Biochemist: The target is a DUF3263 domain-containing protein from Microbacterium, possibly just one domain of it, and the binder is a 90-residue minibinder.

Target: MSTVGTGELLDFERAWPRHSGAKEVAIRAHGLTPARYYVLLRRAAVSHEGQAHDAVTAHRIIRLRRS

Starting binder: MVFLFYYLINRRIRRYVRRFRSSRGPSLFALLFLAEKLQEAITYNEFIIPELEDPVERREARRYIRRYKRVLRRVERLIDRKRRRRRRRR

Structure prediction before any mutation:
């Protein structure tokens, strides 16, 4: 799973909205480090495709960046 | 609470930064690698801060972000300098 789609990232984030040890385990099970996951997630959230797919999750992620 | 990877990534990045600071004339590849790892560490720390319950831990994470951003800016300037040198010498 070296290539993960924008929709897949946002769907995963919707299922796991809070960071935790369990979320890190689930991320690794998909072949990503937690750090790589969040880099890809941020890109997905700011993209047009990502916002069209799941605007609520995308905007929540964008707002976390500003903190 | 969520800190195995937090501890590991920040320890790893600090080692990369030390190696960078002691290095003379790092290659373009080494600089690009370091820039990527710094961005990963910055992003991870930014996303976990809301879930760090201890204010001391939140301050530590913010300090890592500031430090890594400062190093990243230096690395990016060196990358740009190496790219300009290669163009001129051709």
């Amino acid at each position: 799973m070296s290539t993960v789609g924008t929709g897949e990232l946002l769907d995963f984030e919707r299922a796991w909205p809070r960071h935790s040890g369990a979320k890190e385990v689930a991320i690794r099970a998909h072949g990503l480090t937690p750090a790589r996951y969040y880099v890809l997630l941020r890109r997905a959230a700011v993209s047009h495709e990502g916002q069209a797919h799941d605007a609520v999750t995308a905007h929540r992620i964008i707002r976390l960046r500003r903190s | 609470m969520v800190f195995l990877f937090y501890y590991l990534i920040n320890r790893r990045i600090r080692r990369y930064v030390r190696r960078f600071r002691s290095s003379r004339g790092p290659s373009l590849f080494a600089l690009l690698f370091l820039a990527e790892k710094l961005q990963e560490a910055i992003t991870y720390n930014e996303f976990i801060i809301p879930e760090l319950e201890d204010p001391v831990e939140r301050r530590e994470a913010r300090r890592y972000i500031r430090r890594y951003k400062r190093v990243l800016r230096r690395v990016e300037r060196l990358i740009d300098r190496k790219r300009r040198r290669r163009r001129r010498r051709r």

Where do they meet?

Structural biologist: At a largely helical target surface that includes P34, A35, Y38, V39 and several arginines, along with a loop carrying R18 and H19. All structures and outcomes here are computational predictions, not measurements.

Biochemist: What comes of mutating the binder from F to L at position 5 and I to F at position 48?

Structural biologist: F5, in helix 1, rests on target T33, P34 and A35; I48, in helix 2, meets target H19. The variant ranks far lower than the start. It cannot be placed reliably, so contacts offer no explanation.

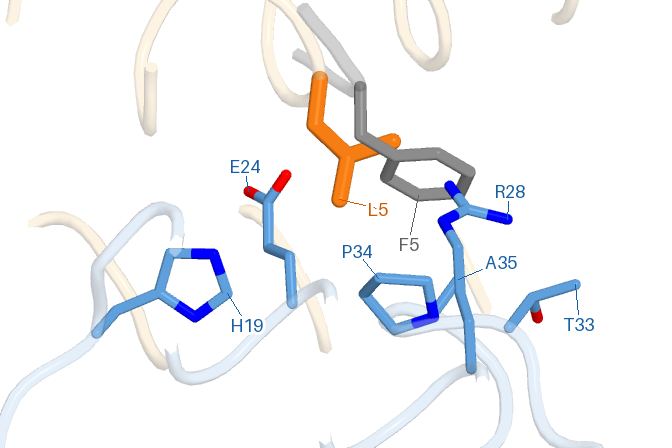
F to L at position 5, with the old side chain gray, the new orange, and target H19, E24, R28 and T33–A35 blue. Here and below, any dashes link polar atoms that lie close in one sampled model; the discussion ignores those that don't recur across predictions.

Biochemist: And F to Y at position 5 with E to Y at position 51?

Structural biologist: F5 covers that same patch, while E51 touches target R18 and H19, forming a salt bridge with the arginine. Predicted binding is improved, making this the incumbent, the design that subsequent variants build on. Both tyrosines keep the packing, though the bridge goes. An aromatic ring may suit the target loop, but neither mutation is isolated.

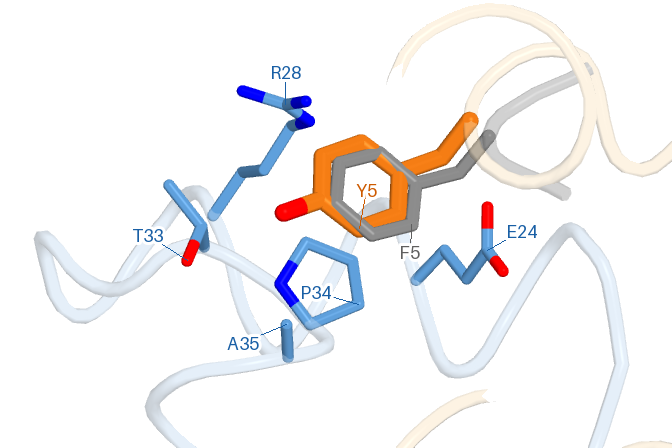
F to Y at position 5, near target T33, P34 and A35.

Biochemist: What about Y to F at position 5 and I to K at position 48?

Structural biologist: Y5 lies against target T33–A35, and I48 against target H19. Predicted binding is sharply reduced, with no dependable pose. Since the starting binder docks with F5, the charged lysine is the likelier cause.

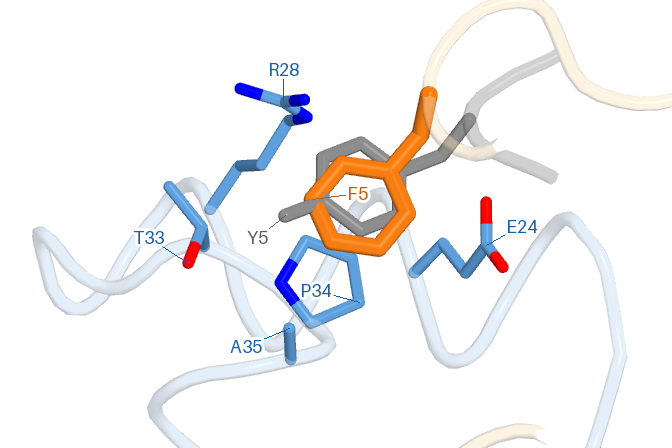
Y to F at position 5, overlaid on the earlier pose beside target T33–A35.

Biochemist: Y to F at position 44, with R to L at position 62?

Structural biologist: Y44 hydrogen-bonds to target E24 and nestles against P34, A35 and Y38; binder R62, in helix 3, has no lasting contact. This ranks far lower. F44 retains the packing and adds target H19 but loses the hydrogen bond, suggesting the hydroxyl matters, though L62 may contribute.

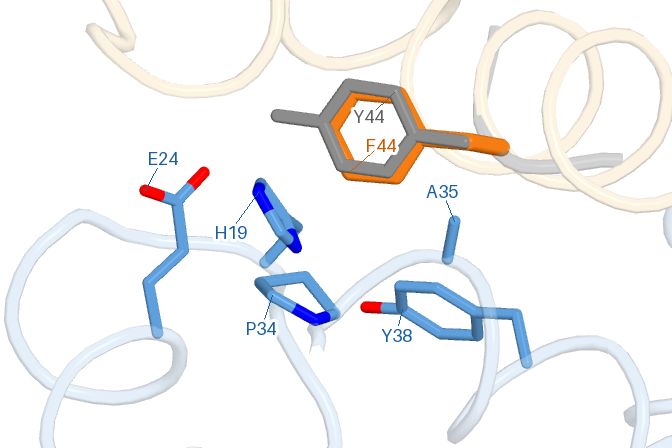
Y to F at position 44, among target H19, E24, P34, A35 and Y38.

Biochemist: How do E to A at position 36 and E to D at position 46 fare?

Structural biologist: These glutamates form salt bridges with target R36 and R42, respectively. The pair is predicted to weaken binding. Binder A36 loses contact, while D46 keeps its bridge and touches target R66. Either the lost bridge or aspartate's shorter reach could be responsible.

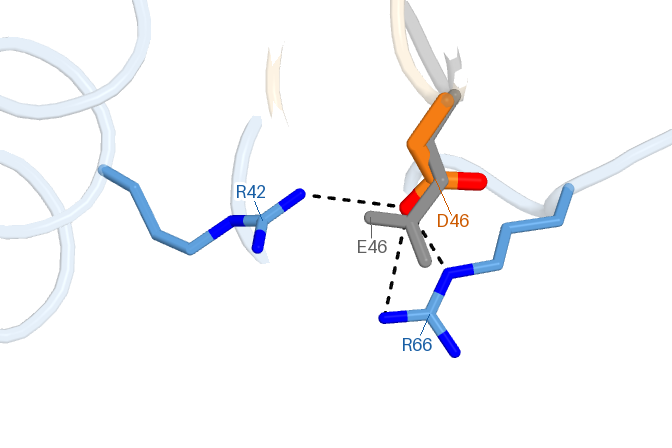
E to D at position 46, with target R42 and R66.

Biochemist: Y to A at position 5 and F to L at position 47?

Structural biologist: Y5 covers target T33–A35, and F47 sits against target Y38, I61 and L64. These mutations are predicted to destabilize the complex greatly, and no convincing arrangement emerges. Removing both rings probably sacrifices too much packing.

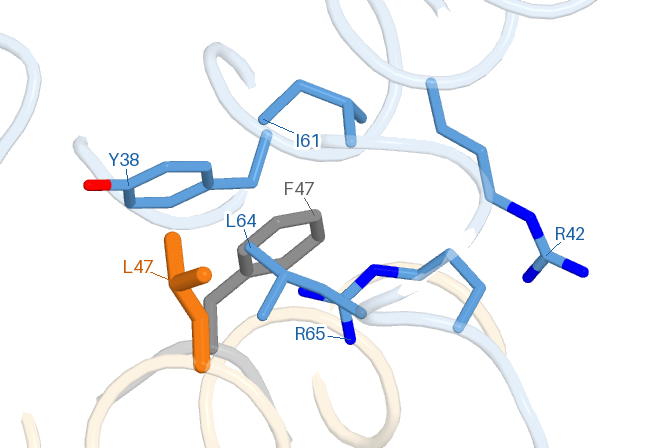
F to L at position 47, near target Y38, I61 and L64.

Biochemist: What of Y to M at position 51 and I to E at position 65?

Structural biologist: Y51 leans on target R18 and H19; binder I65 has no regular target partner. The variant ranks much lower. M51 only grazes H19, although binder Y5 gains target R28. Lost loop packing may be the cost, or glutamate may unsettle helix 3.

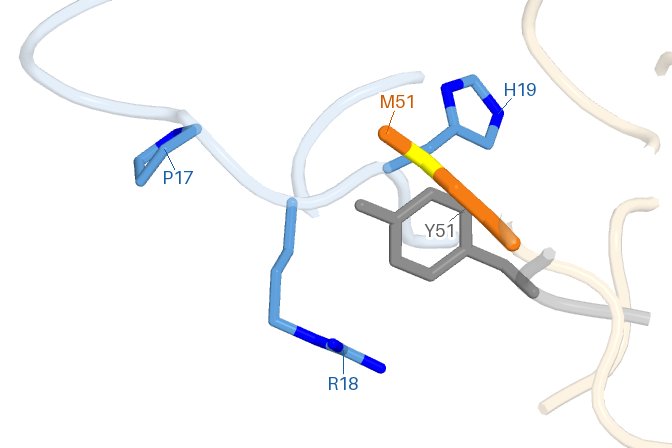
Y to M at position 51, beside target P17, R18 and H19.

Biochemist: F to N at position 3, together with Y to K at position 44?

Structural biologist: F3, in a binder loop, touches target H19 and S20; Y44 links to target E24 amid its packing. Predicted binding is greatly reduced, and the binder's placement becomes uncertain. These polar replacements presumably cannot supply the rings' broad surfaces.

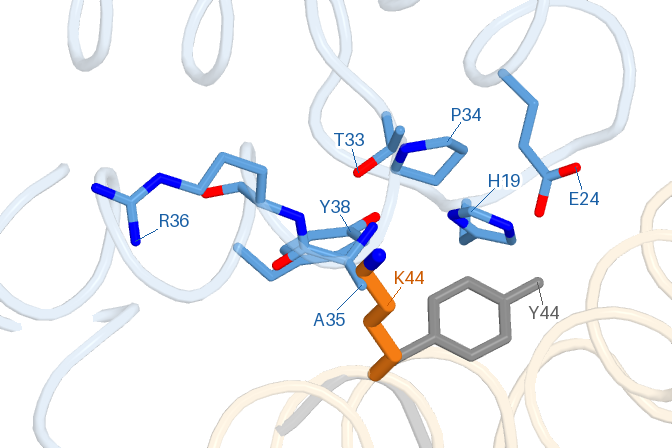
Y to K at position 44, overlaid on the earlier pose near target E24, P34, A35 and Y38.

Biochemist: And Y to D at position 5 with Y to Q at position 51?

Structural biologist: The tyrosines cover target T33–A35 and R18–H19, respectively. This ranks far below the incumbent. D5 touches target P34 and bridges to R28 but sits against the like-charged E24, while binder Q51 keeps only target H19. Repulsion and thinner packing plausibly outweigh the new bridge.

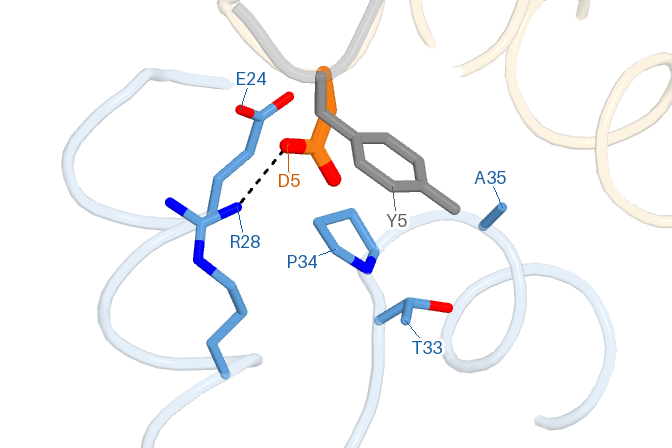
Y to D at position 5, with target E24, R28 and P34.

Biochemist: E to I at position 36 and R to K at position 62?

Structural biologist: E36 pairs with target R36, whereas binder R62 lacks a consistent contact. Predicted binding is essentially unchanged, and the incumbent stays. Neither replacement engages the target, so this bridge seems dispensable, which casts more suspicion on the earlier D46.

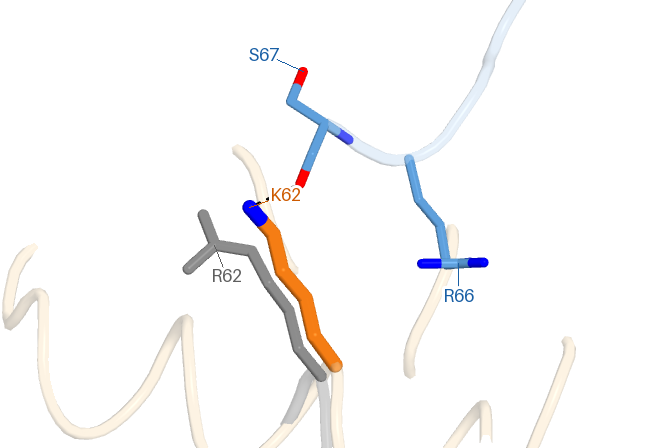
R to K at position 62, with target R66 and S67.

Biochemist: How about F to L at position 47 and I to T at position 49?

Structural biologist: F47 contacts target Y38, I61 and L64; binder I49 makes no persistent contact. The combination is predicted to weaken binding markedly. L47 touches target H19 and Y38 but loses I61 and L64, so leucine appears too small for that hydrophobic patch, though T49 could also matter.

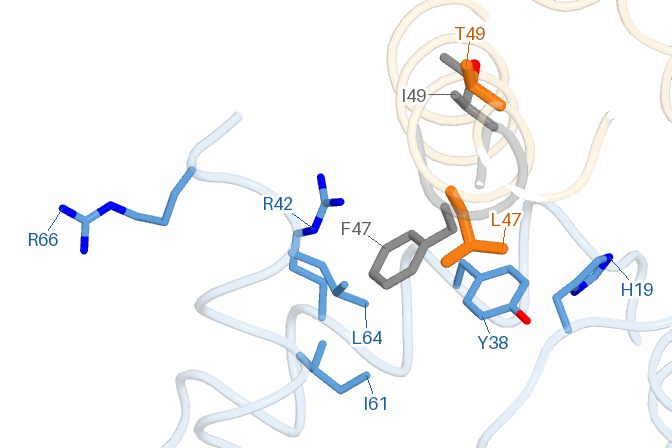
F to L at position 47 and I to T at position 49, with target H19, Y38, I61 and L64.

Biochemist: T to V at position 43 and Y to T at position 51?

Structural biologist: T43 meets target Y38, V39 and R42, and Y51 meets target R18 and H19. The variant ranks lower. V43 preserves its neighbours while T51 loses R18, pointing tentatively to the missing ring.

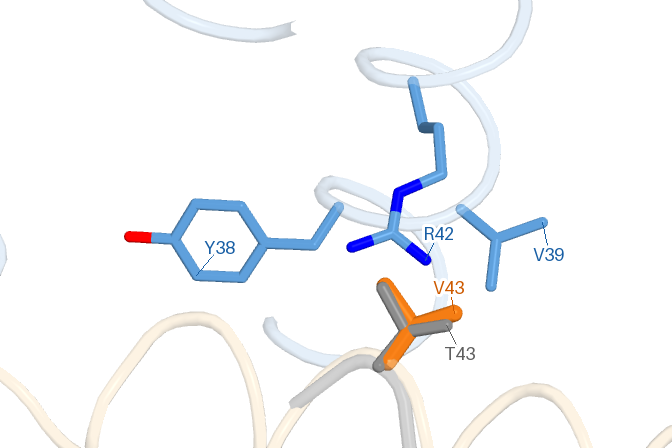
T to V at position 43, beside target Y38, V39 and R42.

Biochemist: What happens with E to Q at position 40 and E to P at position 46?

Structural biologist: E40 rests on target V39, and E46 bridges to target R42. The complex is predicted to be severely destabilized, leaving no trustworthy pose. Proline removes the charge and probably distorts helix 2, although glutamine's share is unknown.

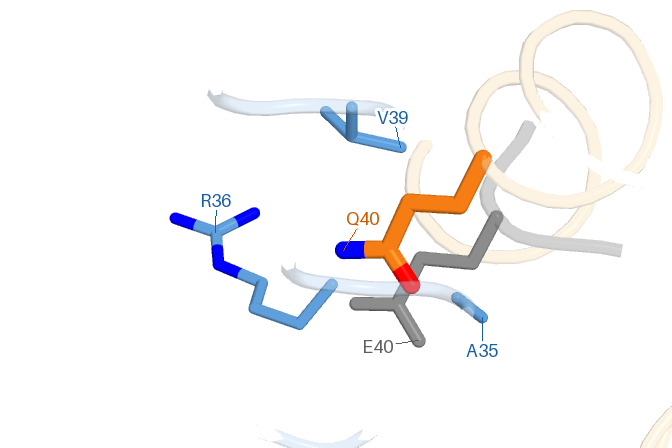
E to Q at position 40, overlaid on the earlier pose by target A35, R36 and V39.

Biochemist: V to S at position 2 and E to K at position 36?

Structural biologist: V2, in a loop, has no stable target contact; E36 pairs with target R36. Predicted binding is reduced. S2 remains unengaged, and K36 brings positive charge near the arginine. Since isoleucine seems tolerated there, repulsion is a likelier reason than the missing bridge.

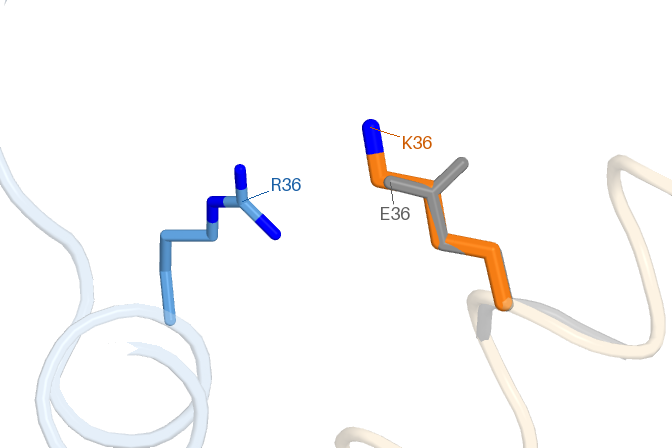
E to K at position 36, with target R36.

Biochemist: F to V at position 47, plus I to L at position 65?

Structural biologist: F47 occupies the target's Y38, I61 and L64 patch, while binder I65 holds no steady contact. This ranks far lower and finds no clear docking position. Every variant that shrinks F47 fares similarly, suggesting its bulk matters, though each carries another mutation.

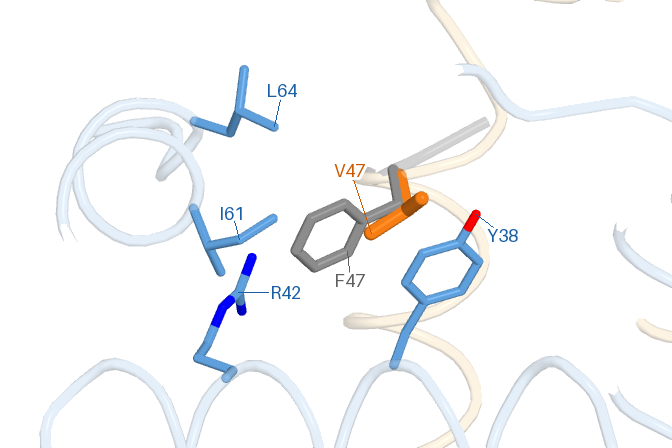
F to V at position 47, overlaid on the earlier pose near target Y38, R42, I61 and L64.

Biochemist: I to L at position 9 and Q to E at position 39?

Structural biologist: I9, in helix 1, just brushes target A35; Q39, in helix 2, skims target V39 and R43. The pair is predicted to strengthen binding, and this becomes the incumbent. L9 stays marginal, but E39 settles against target V39 and bridges to R43. Binder Y5 also gains a hydrogen bond to the target's A35 backbone, and binder E40 reaches target R36. Charge pairing is a plausible reason, though leucine may help.

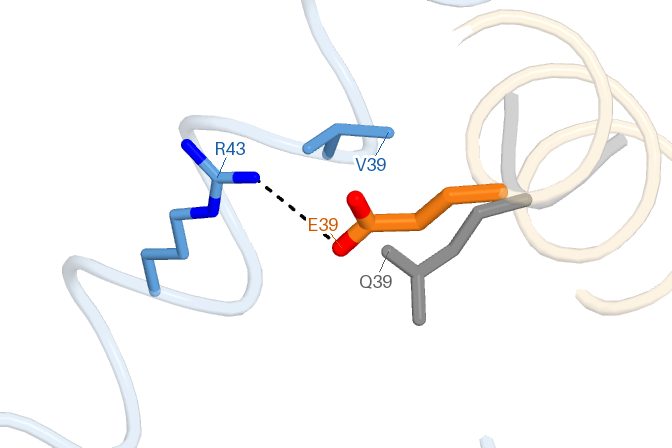
Q to E at position 39, with target V39 and R43.

Biochemist: And E to D at position 40 with I to K at position 48?

Structural biologist: E40 now touches target A35, R36 and V39, bridging to the arginine; I48 meets target H19. The variant ranks far lower, without a reliable pose. Both variants carrying K48 behave this way, hinting that lysine suits this site poorly, but the shorter acid may also cost something.

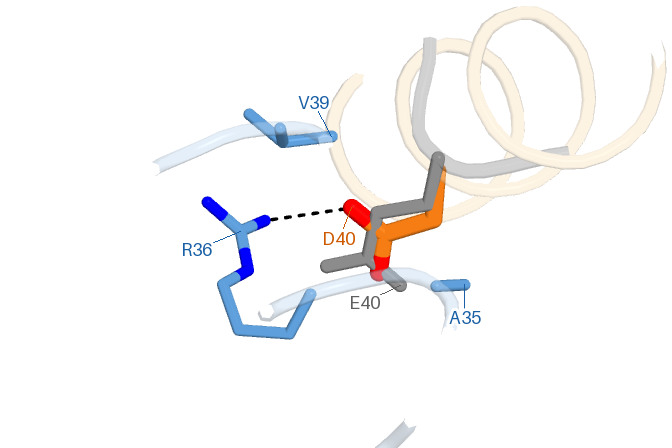
E to D at position 40, near target A35, R36 and V39.

Biochemist: Which design ranks highest overall?

Structural biologist: The one carrying F to Y at position 5, I to L at position 9, Q to E at position 39 and E to Y at position 51. It ranks far higher than the start, with a confidently predicted interface.

Final binder: MVFLYYYLLNRRIRRYVRRFRSSRGPSLFALLFLAEKLEEAITYNEFIIPYLEDPVERREARRYIRRYKRVLRRVERLIDRKRRRRRRRR

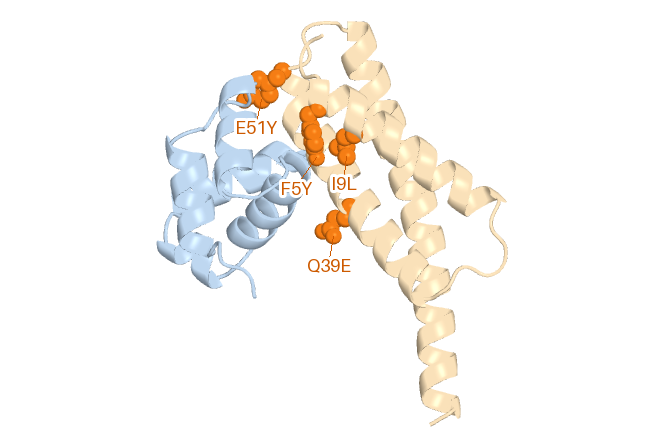
The final complex, with the target pale blue, the binder pale orange and side chains that differ from the start as orange spheres.

Biochemist: So what does this target want from a binder?

Structural biologist: The predictions favor aromatic packing flanked by glutamates, mostly along helix 2, although paired mutations leave individual roles inferred. Binder Y44 offers a ring and a hydroxyl for target E24, F47 covers the target's hydrophobic patch, and Y5 lies on target P34 and A35. Binder F3, I48 and Y51 gather around target H19, while the compact T43 fits against target Y38 and V39. Glutamates at binder positions 39, 40 and 46 meet target R43, R36 and R42, respectively.

The predictions disfavor replacing those rings with smaller or non-aromatic side chains, putting lysine at binder position 36, lysine or phenylalanine at 48, and aspartate or proline at 46.